Client: How does an antibody grip a site where charged, polar and greasy side chains lie side by side on exposed strands? My target is an HMA domain-containing protein from Leadbetterella byssophila.

Target sequence: MKEPHPQLPELMQRIIFRTDPPSLLKLETLSIELKNVGISNFDVDFETCEISVVCPHVKSIQQVECALRKAGFKCPRLK

Starting antibody Fv: VH: QVQLKESGPGLVAPSQSLSITCTVSGFSLLFLNINWVRQPPGKGLEWLGMIQVLDDESYNSALKSRLSISKDNSKSQVFLKMNSLHTDDTARYYCARTYQLELAYWGQGTTLTVSS VL: DIQMTQSPASLSASVGETVTITCRASGNIGYHLAWYQQKQGKSPQLLVYYAYLLDDGVPSRFSGSGSGTQYSLKINSLQPEDFGSYYCQHADGSGYTFGGGTKLEIK

Consultant: It has to cover the greasy parts while finding partners for the polar groups it buries. The structures and binding changes here are computed predictions, not observations. Numbering runs sequentially along each chain, rather than by an antibody scheme.

Client: Do heavy-chain Gln100 to His and Leu101 to Phe hurt binding?

Consultant: No, they are predicted to help, and this mutant becomes the template, the best design so far. His100 keeps glutamine's hydrogen bonds to target Arg14, Asp43 and Glu50, adds one to Ser52 and packs more widely. Phe101 covers much the same surface as leucine, trading target Arg14 for Val54. Flat rings may suit these strands, though neither edit can be credited alone.

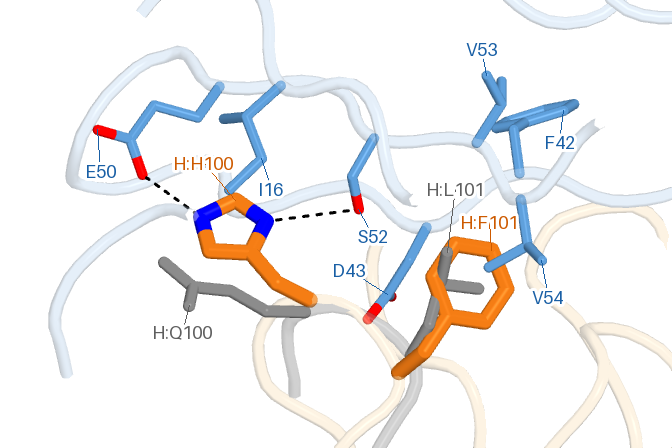
Heavy-chain Gln100 to His and Leu101 to Phe, with old side chains gray, new ones orange, and target residues including Asp43, Glu50, Ser52 and Val54 blue. The close-ups each come from a single predicted structure, whose polar contacts are dashed; the discussion ignores those that don't recur across predictions.

Client: Should I expect heavy-chain Leu30 to Ala to boost binding?

Consultant: No, expect a decline, so leucine stays. This CDR-H1 residue only grazes target Leu24, and the mutant has no reliable pose, so the contacts don't explain the loss.

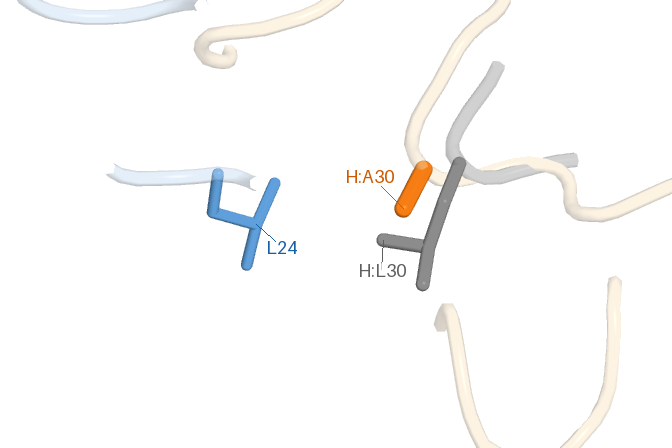
Heavy-chain Leu30 to Ala beside target Leu24.

Client: Does heavy-chain Asp56 to Leu impair binding?

Consultant: Yes, predicted binding is impaired, and the template stands. Asp56, in CDR-H2, forms a salt bridge with target Lys35. The mutant cannot be placed confidently, but leucine offers no polar substitute for that bridge.

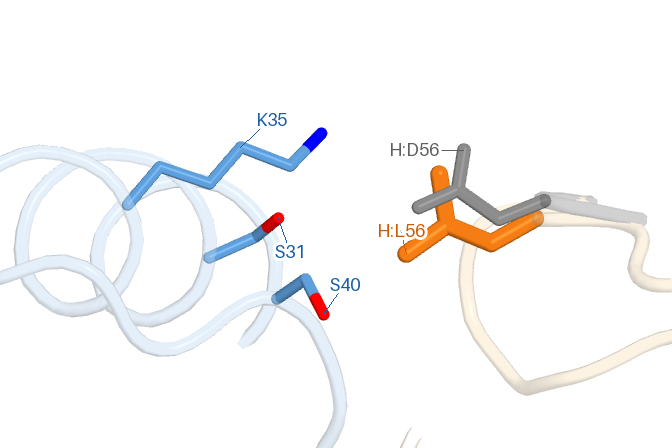
Heavy-chain Asp56 to Leu, laid onto the template's pose, with target Ser31, Lys35 and Ser40.

Client: What do heavy-chain Asp56 to Thr and light-chain Gly30 to Met do to affinity?

Consultant: They reduce predicted affinity, and neither is kept. Threonine lacks the charge that pairs with target Lys35, while methionine adds bulk in CDR-L1, where glycine just brushes target Met12. The resulting pose is uncertain, and either edit could be responsible.

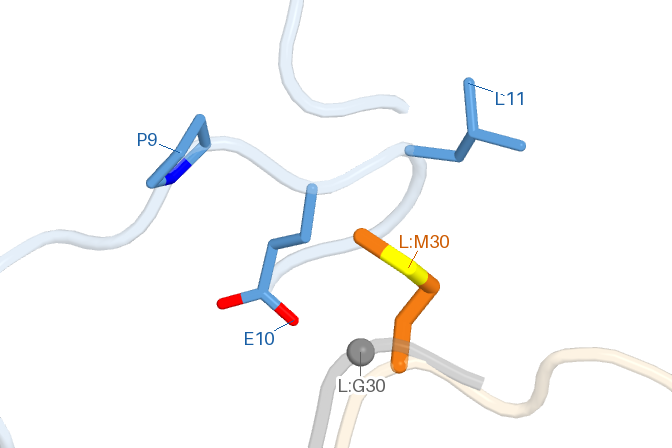
Light-chain Gly30 to Met with target Pro9, Glu10 and Leu11.

Client: Any binding penalty from heavy-chain Asp56 to Thr alone?

Consultant: Yes, a predicted penalty even without the methionine, so aspartate stays. No dependable pose emerges. Plausibly, the short, neutral threonine gives up the bridge to target Lys35 without reaching a good replacement partner.

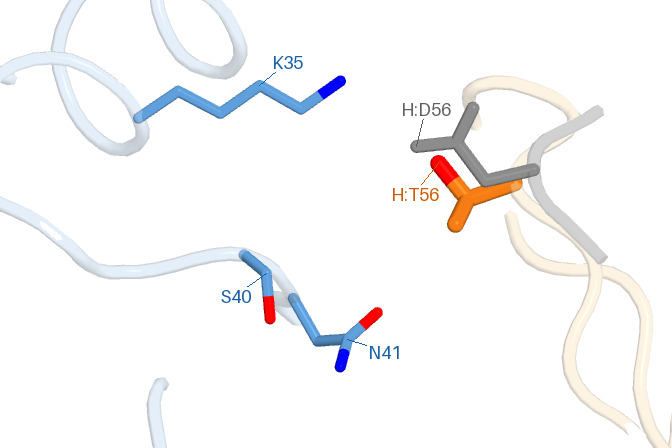
Heavy-chain Asp56 to Thr, laid onto the template's pose, with target Lys35, Ser40 and Asn41.

Client: Do heavy-chain Asn33 to Gln and Phe101 to Asn, with light-chain Ser94 to Ala, hurt binding?

Consultant: Yes, they hurt predicted binding badly, leaving no trustworthy pose, and all are dropped. In the template, heavy-chain Asn33 hydrogen-bonds to target Asp43 and the Phe42 backbone, while heavy-chain Phe101 spans target Asn41 through Asp43 and Ser52 through Val54. Light-chain Ser94 hardly meets target Asn41. Losing the ring is my main suspect, but the longer glutamine could also upset those hydrogen bonds.

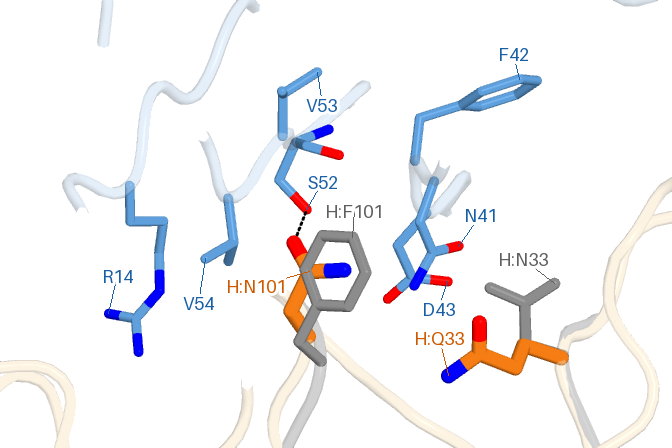
Heavy-chain Phe101 to Asn and Asn33 to Gln, with target residues including Phe42, Asp43, Ser52 and Val54.

Client: Should I expect a boost from heavy-chain Thr98 to Ser and light-chain Gly30 to Leu?

Consultant: No, expect a decline; the template stays. Serine preserves threonine's hydrogen bond to target Asp43, and leucine gains packing against target Leu11, but light-chain His32 loses its bond to the target's Met12 backbone. That loss, or the missing threonine methyl, may outweigh the gain.

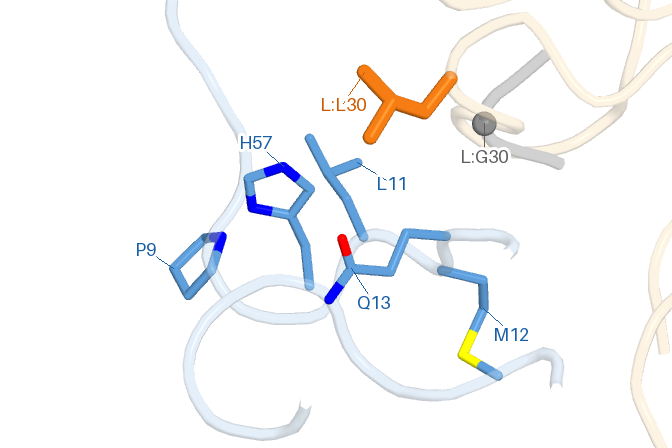
Light-chain Gly30 to Leu with target residues including Leu11, Met12 and Gln13.

Client: Do light-chain Gly30 to Tyr and Gly93 to Arg impair binding?

Consultant: Yes, modelled binding is impaired, and the pair is discarded. Neither new residue finds a steady contact, and Gly93's backbone hydrogen bond to target Asn41 disappears. The pose shifts, with light-chain Asn28 and His32 losing packing against target Leu11, Gln13 and Arg14. Perhaps these loops cannot accommodate both large side chains.

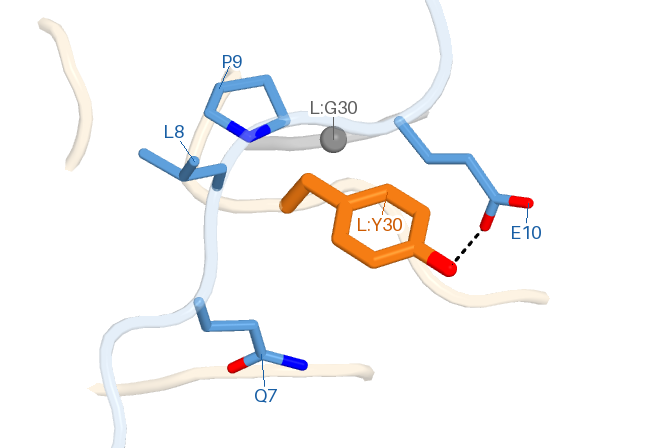
Light-chain Gly30 to Tyr with target Gln7, Leu8, Pro9 and Glu10.

Client: What does light-chain Asp92 to Arg do to affinity?

Consultant: It reduces computed affinity, so aspartate remains. This CDR-L3 residue only skims target Met12 and Val54, and the mutant's placement is unresolved. The edit reverses a charge and adds bulk, but the contacts reveal no cause.

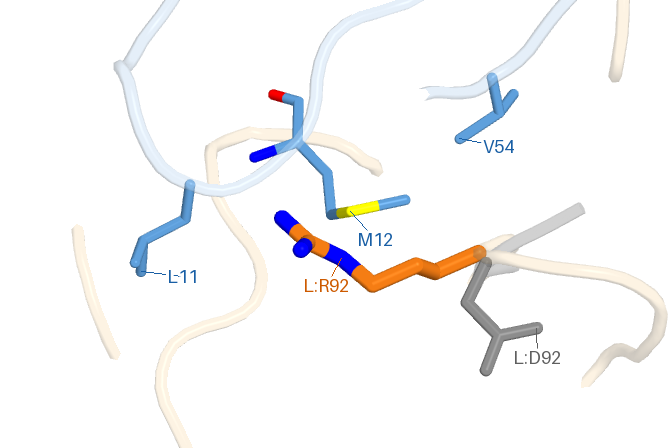
Light-chain Asp92 to Arg, laid onto the template's pose, with target Leu11, Met12 and Val54.

Client: Any penalty from light-chain Gly30 to Tyr, His32 to Asn and Ala91 to Val?

Consultant: None; it's a predicted bonus, and all three enter the template. Tyr30 now rests against target Leu11 and Met12, while light-chain Asn28 leaves Leu11. Asn32 swaps histidine's contacts along target Met12 through Arg14 for a hydrogen bond to Arg14, which Val91, unlike alanine, just reaches. Since Tyr30 also appears in a losing mutant, its value probably depends on its neighbours.

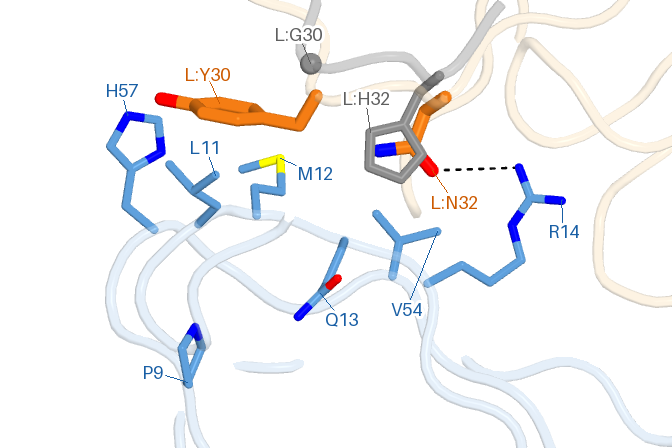
Light-chain His32 to Asn and Gly30 to Tyr, with target residues including Leu11, Met12, Gln13 and Arg14.

Client: Do heavy-chain Phe31 to Val and Asp56 to Trp hurt binding?

Consultant: Yes, they are predicted to hurt, and neither carries forward. Valine keeps phenylalanine's contact with target Phe46 but loses Leu27. Tryptophan lies against target Asn41, which loses its hydrogen bond to heavy-chain Gln52. Either reduced hydrophobic coverage or that broken bond could be the cost.

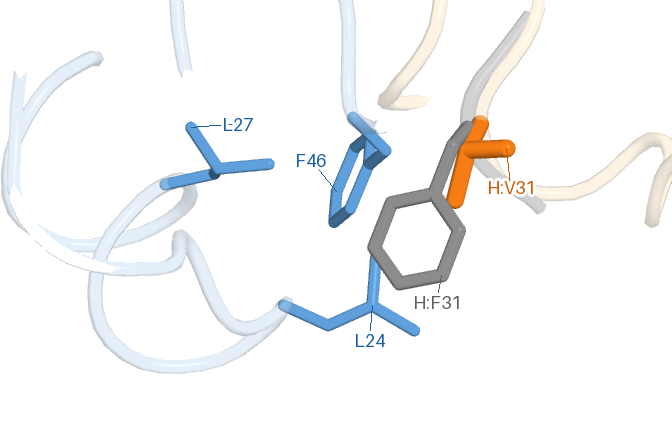
Heavy-chain Phe31 to Val with target Leu24, Leu27 and Phe46.

Client: Should I expect heavy-chain Asp56 to Lys to boost binding?

Consultant: Yes, a boost is predicted, and lysine joins the template. By now aspartate makes only glancing contact with target Lys35, so there is no salt bridge to sacrifice. Lysine hydrogen-bonds to target Asn41 and the Ser40 backbone. Its long, flexible, amine-tipped side chain may reach partners that leucine, threonine and tryptophan cannot bond with as well.

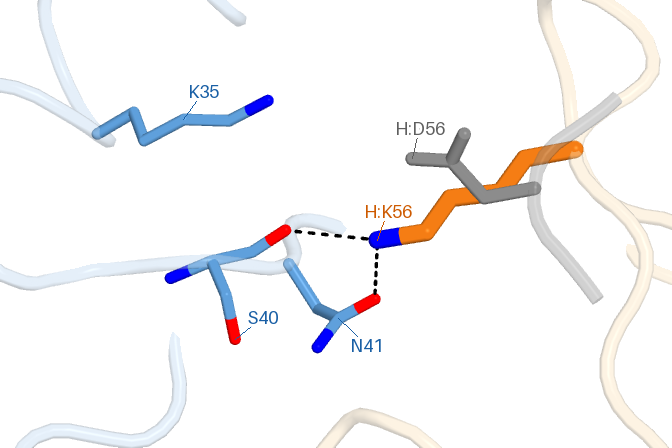
Heavy-chain Asp56 to Lys with target Lys35, Ser40 and Asn41.

Client: Do heavy-chain Glu102 to Asp and light-chain Tyr50 to Ser impair binding?

Consultant: No, they improve predicted binding, and both are kept. Glu102 scarcely reaches target Arg14, whereas Asp102 forms a salt bridge with it. Tyr50 packs against that same arginine, while serine hardly touches it. Removing the ring may let the charges meet, though the edits' separate effects are unknown.

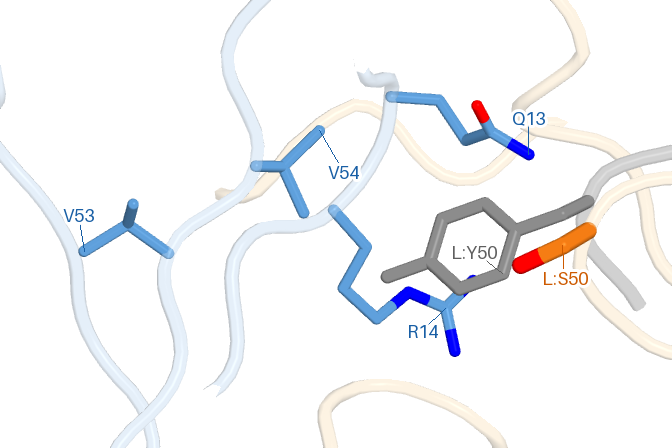
Light-chain Tyr50 to Ser with target Gln13, Arg14, Val53 and Val54.

Client: What do heavy-chain Val53 to Leu and light-chain Ser94 to Leu do to affinity?

Consultant: They reduce expected affinity, so the template holds. Heavy-chain Leu53 extends valine's packing from target Phe42 to Leu27 and Val44, while light-chain Leu94 remains peripheral. However, heavy-chain Leu54 loses target Leu27, and heavy-chain Tyr99 loses its hydrogen bond to target Lys79. Extra bulk may unsettle other contacts.

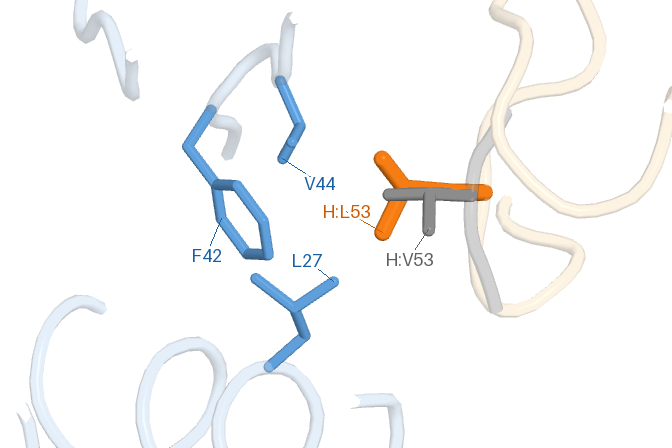
Heavy-chain Val53 to Leu with target Leu27, Phe42 and Val44.

Client: Any penalty from heavy-chain Gln52 to Asp with Val53 to Leu?

Consultant: Yes, a computed penalty, and neither is kept. Aspartate loses glutamine's hydrogen bond to target Asn41, perhaps because it is shorter and cannot donate one. Leucine trades target Phe42 for Val44, and heavy-chain Tyr99 loses its bonds to target Glu50 and Lys79. Leucine again looks suspect, but no mutant isolates it.

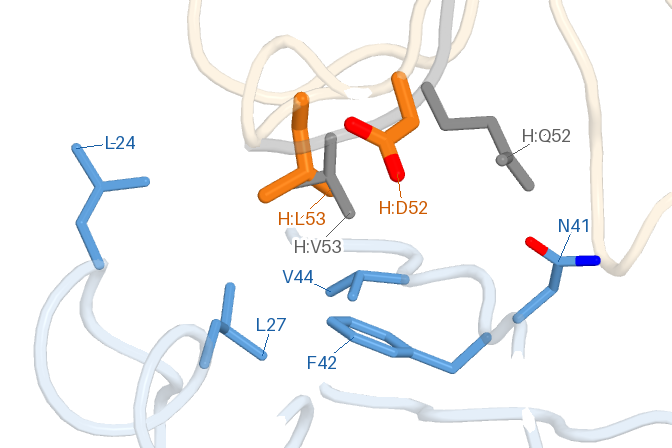
Heavy-chain Val53 to Leu and Gln52 to Asp, with target residues including Asn41, Phe42 and Val44.

Client: Which design is best overall?

Consultant: The current template, which is predicted to bind far better than the start and has a confidently modelled interface. It carries heavy-chain Lys56, His100, Phe101 and Asp102, plus light-chain Tyr30, Asn32, Ser50 and Val91.

Final sequence: VH: QVQLKESGPGLVAPSQSLSITCTVSGFSLLFLNINWVRQPPGKGLEWLGMIQVLDKESYNSALKSRLSISKDNSKSQVFLKMNSLHTDDTARYYCARTYHFDLAYWGQGTTLTVSS VL: DIQMTQSPASLSASVGETVTITCRASGNIYYNLAWYQQKQGKSPQLLVYSAYLLDDGVPSRFSGSGSGTQYSLKINSLQPEDFGSYYCQHVDGSGYTFGGGTKLEIK

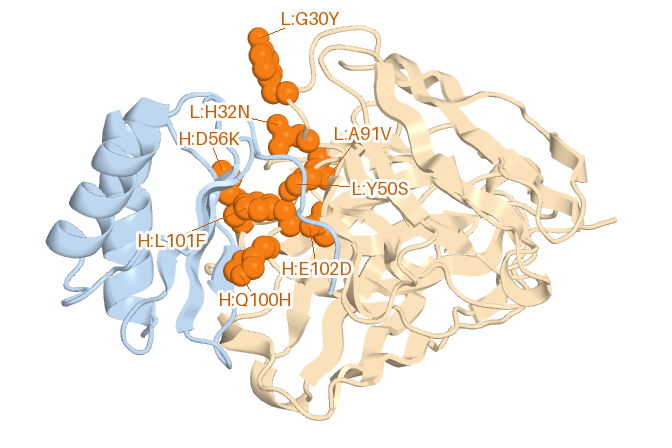
The whole final complex, target pale blue and binder pale orange, with side chains that differ from the start as orange spheres.

Client: So what does this target want from a binder?

Consultant: The predictions favor an interface centred on heavy-chain CDR-H3: a hydrogen-bonding ring at 100 for target Glu50 and Ser52, a hydrophobic ring at 101 across the strands, and a short acid at 102 for target Arg14, accompanied by a small light-chain residue 50. Heavy-chain Arg97, Thr98 and Tyr99 supply polar partners for target Asp45, Asp43 and Glu50, respectively.

Around that core, they favor an aromatic at heavy-chain 31 over target Leu24, Leu27 and Phe46, and long hydrogen-bond donors at heavy-chain 52 and 56 for target Asn41 and Ser40. Light-chain Tyr30, alongside Asn32 and Val91, suits target Leu11.

They disfavor alanine at heavy-chain 30, leucine or threonine at heavy-chain 56, and arginine at light-chain 92. Less certainly, because the edits come in combinations, they argue against removing the rings at heavy-chain 31 and 101, or enlarging heavy-chain Val53 or light-chain Gly93.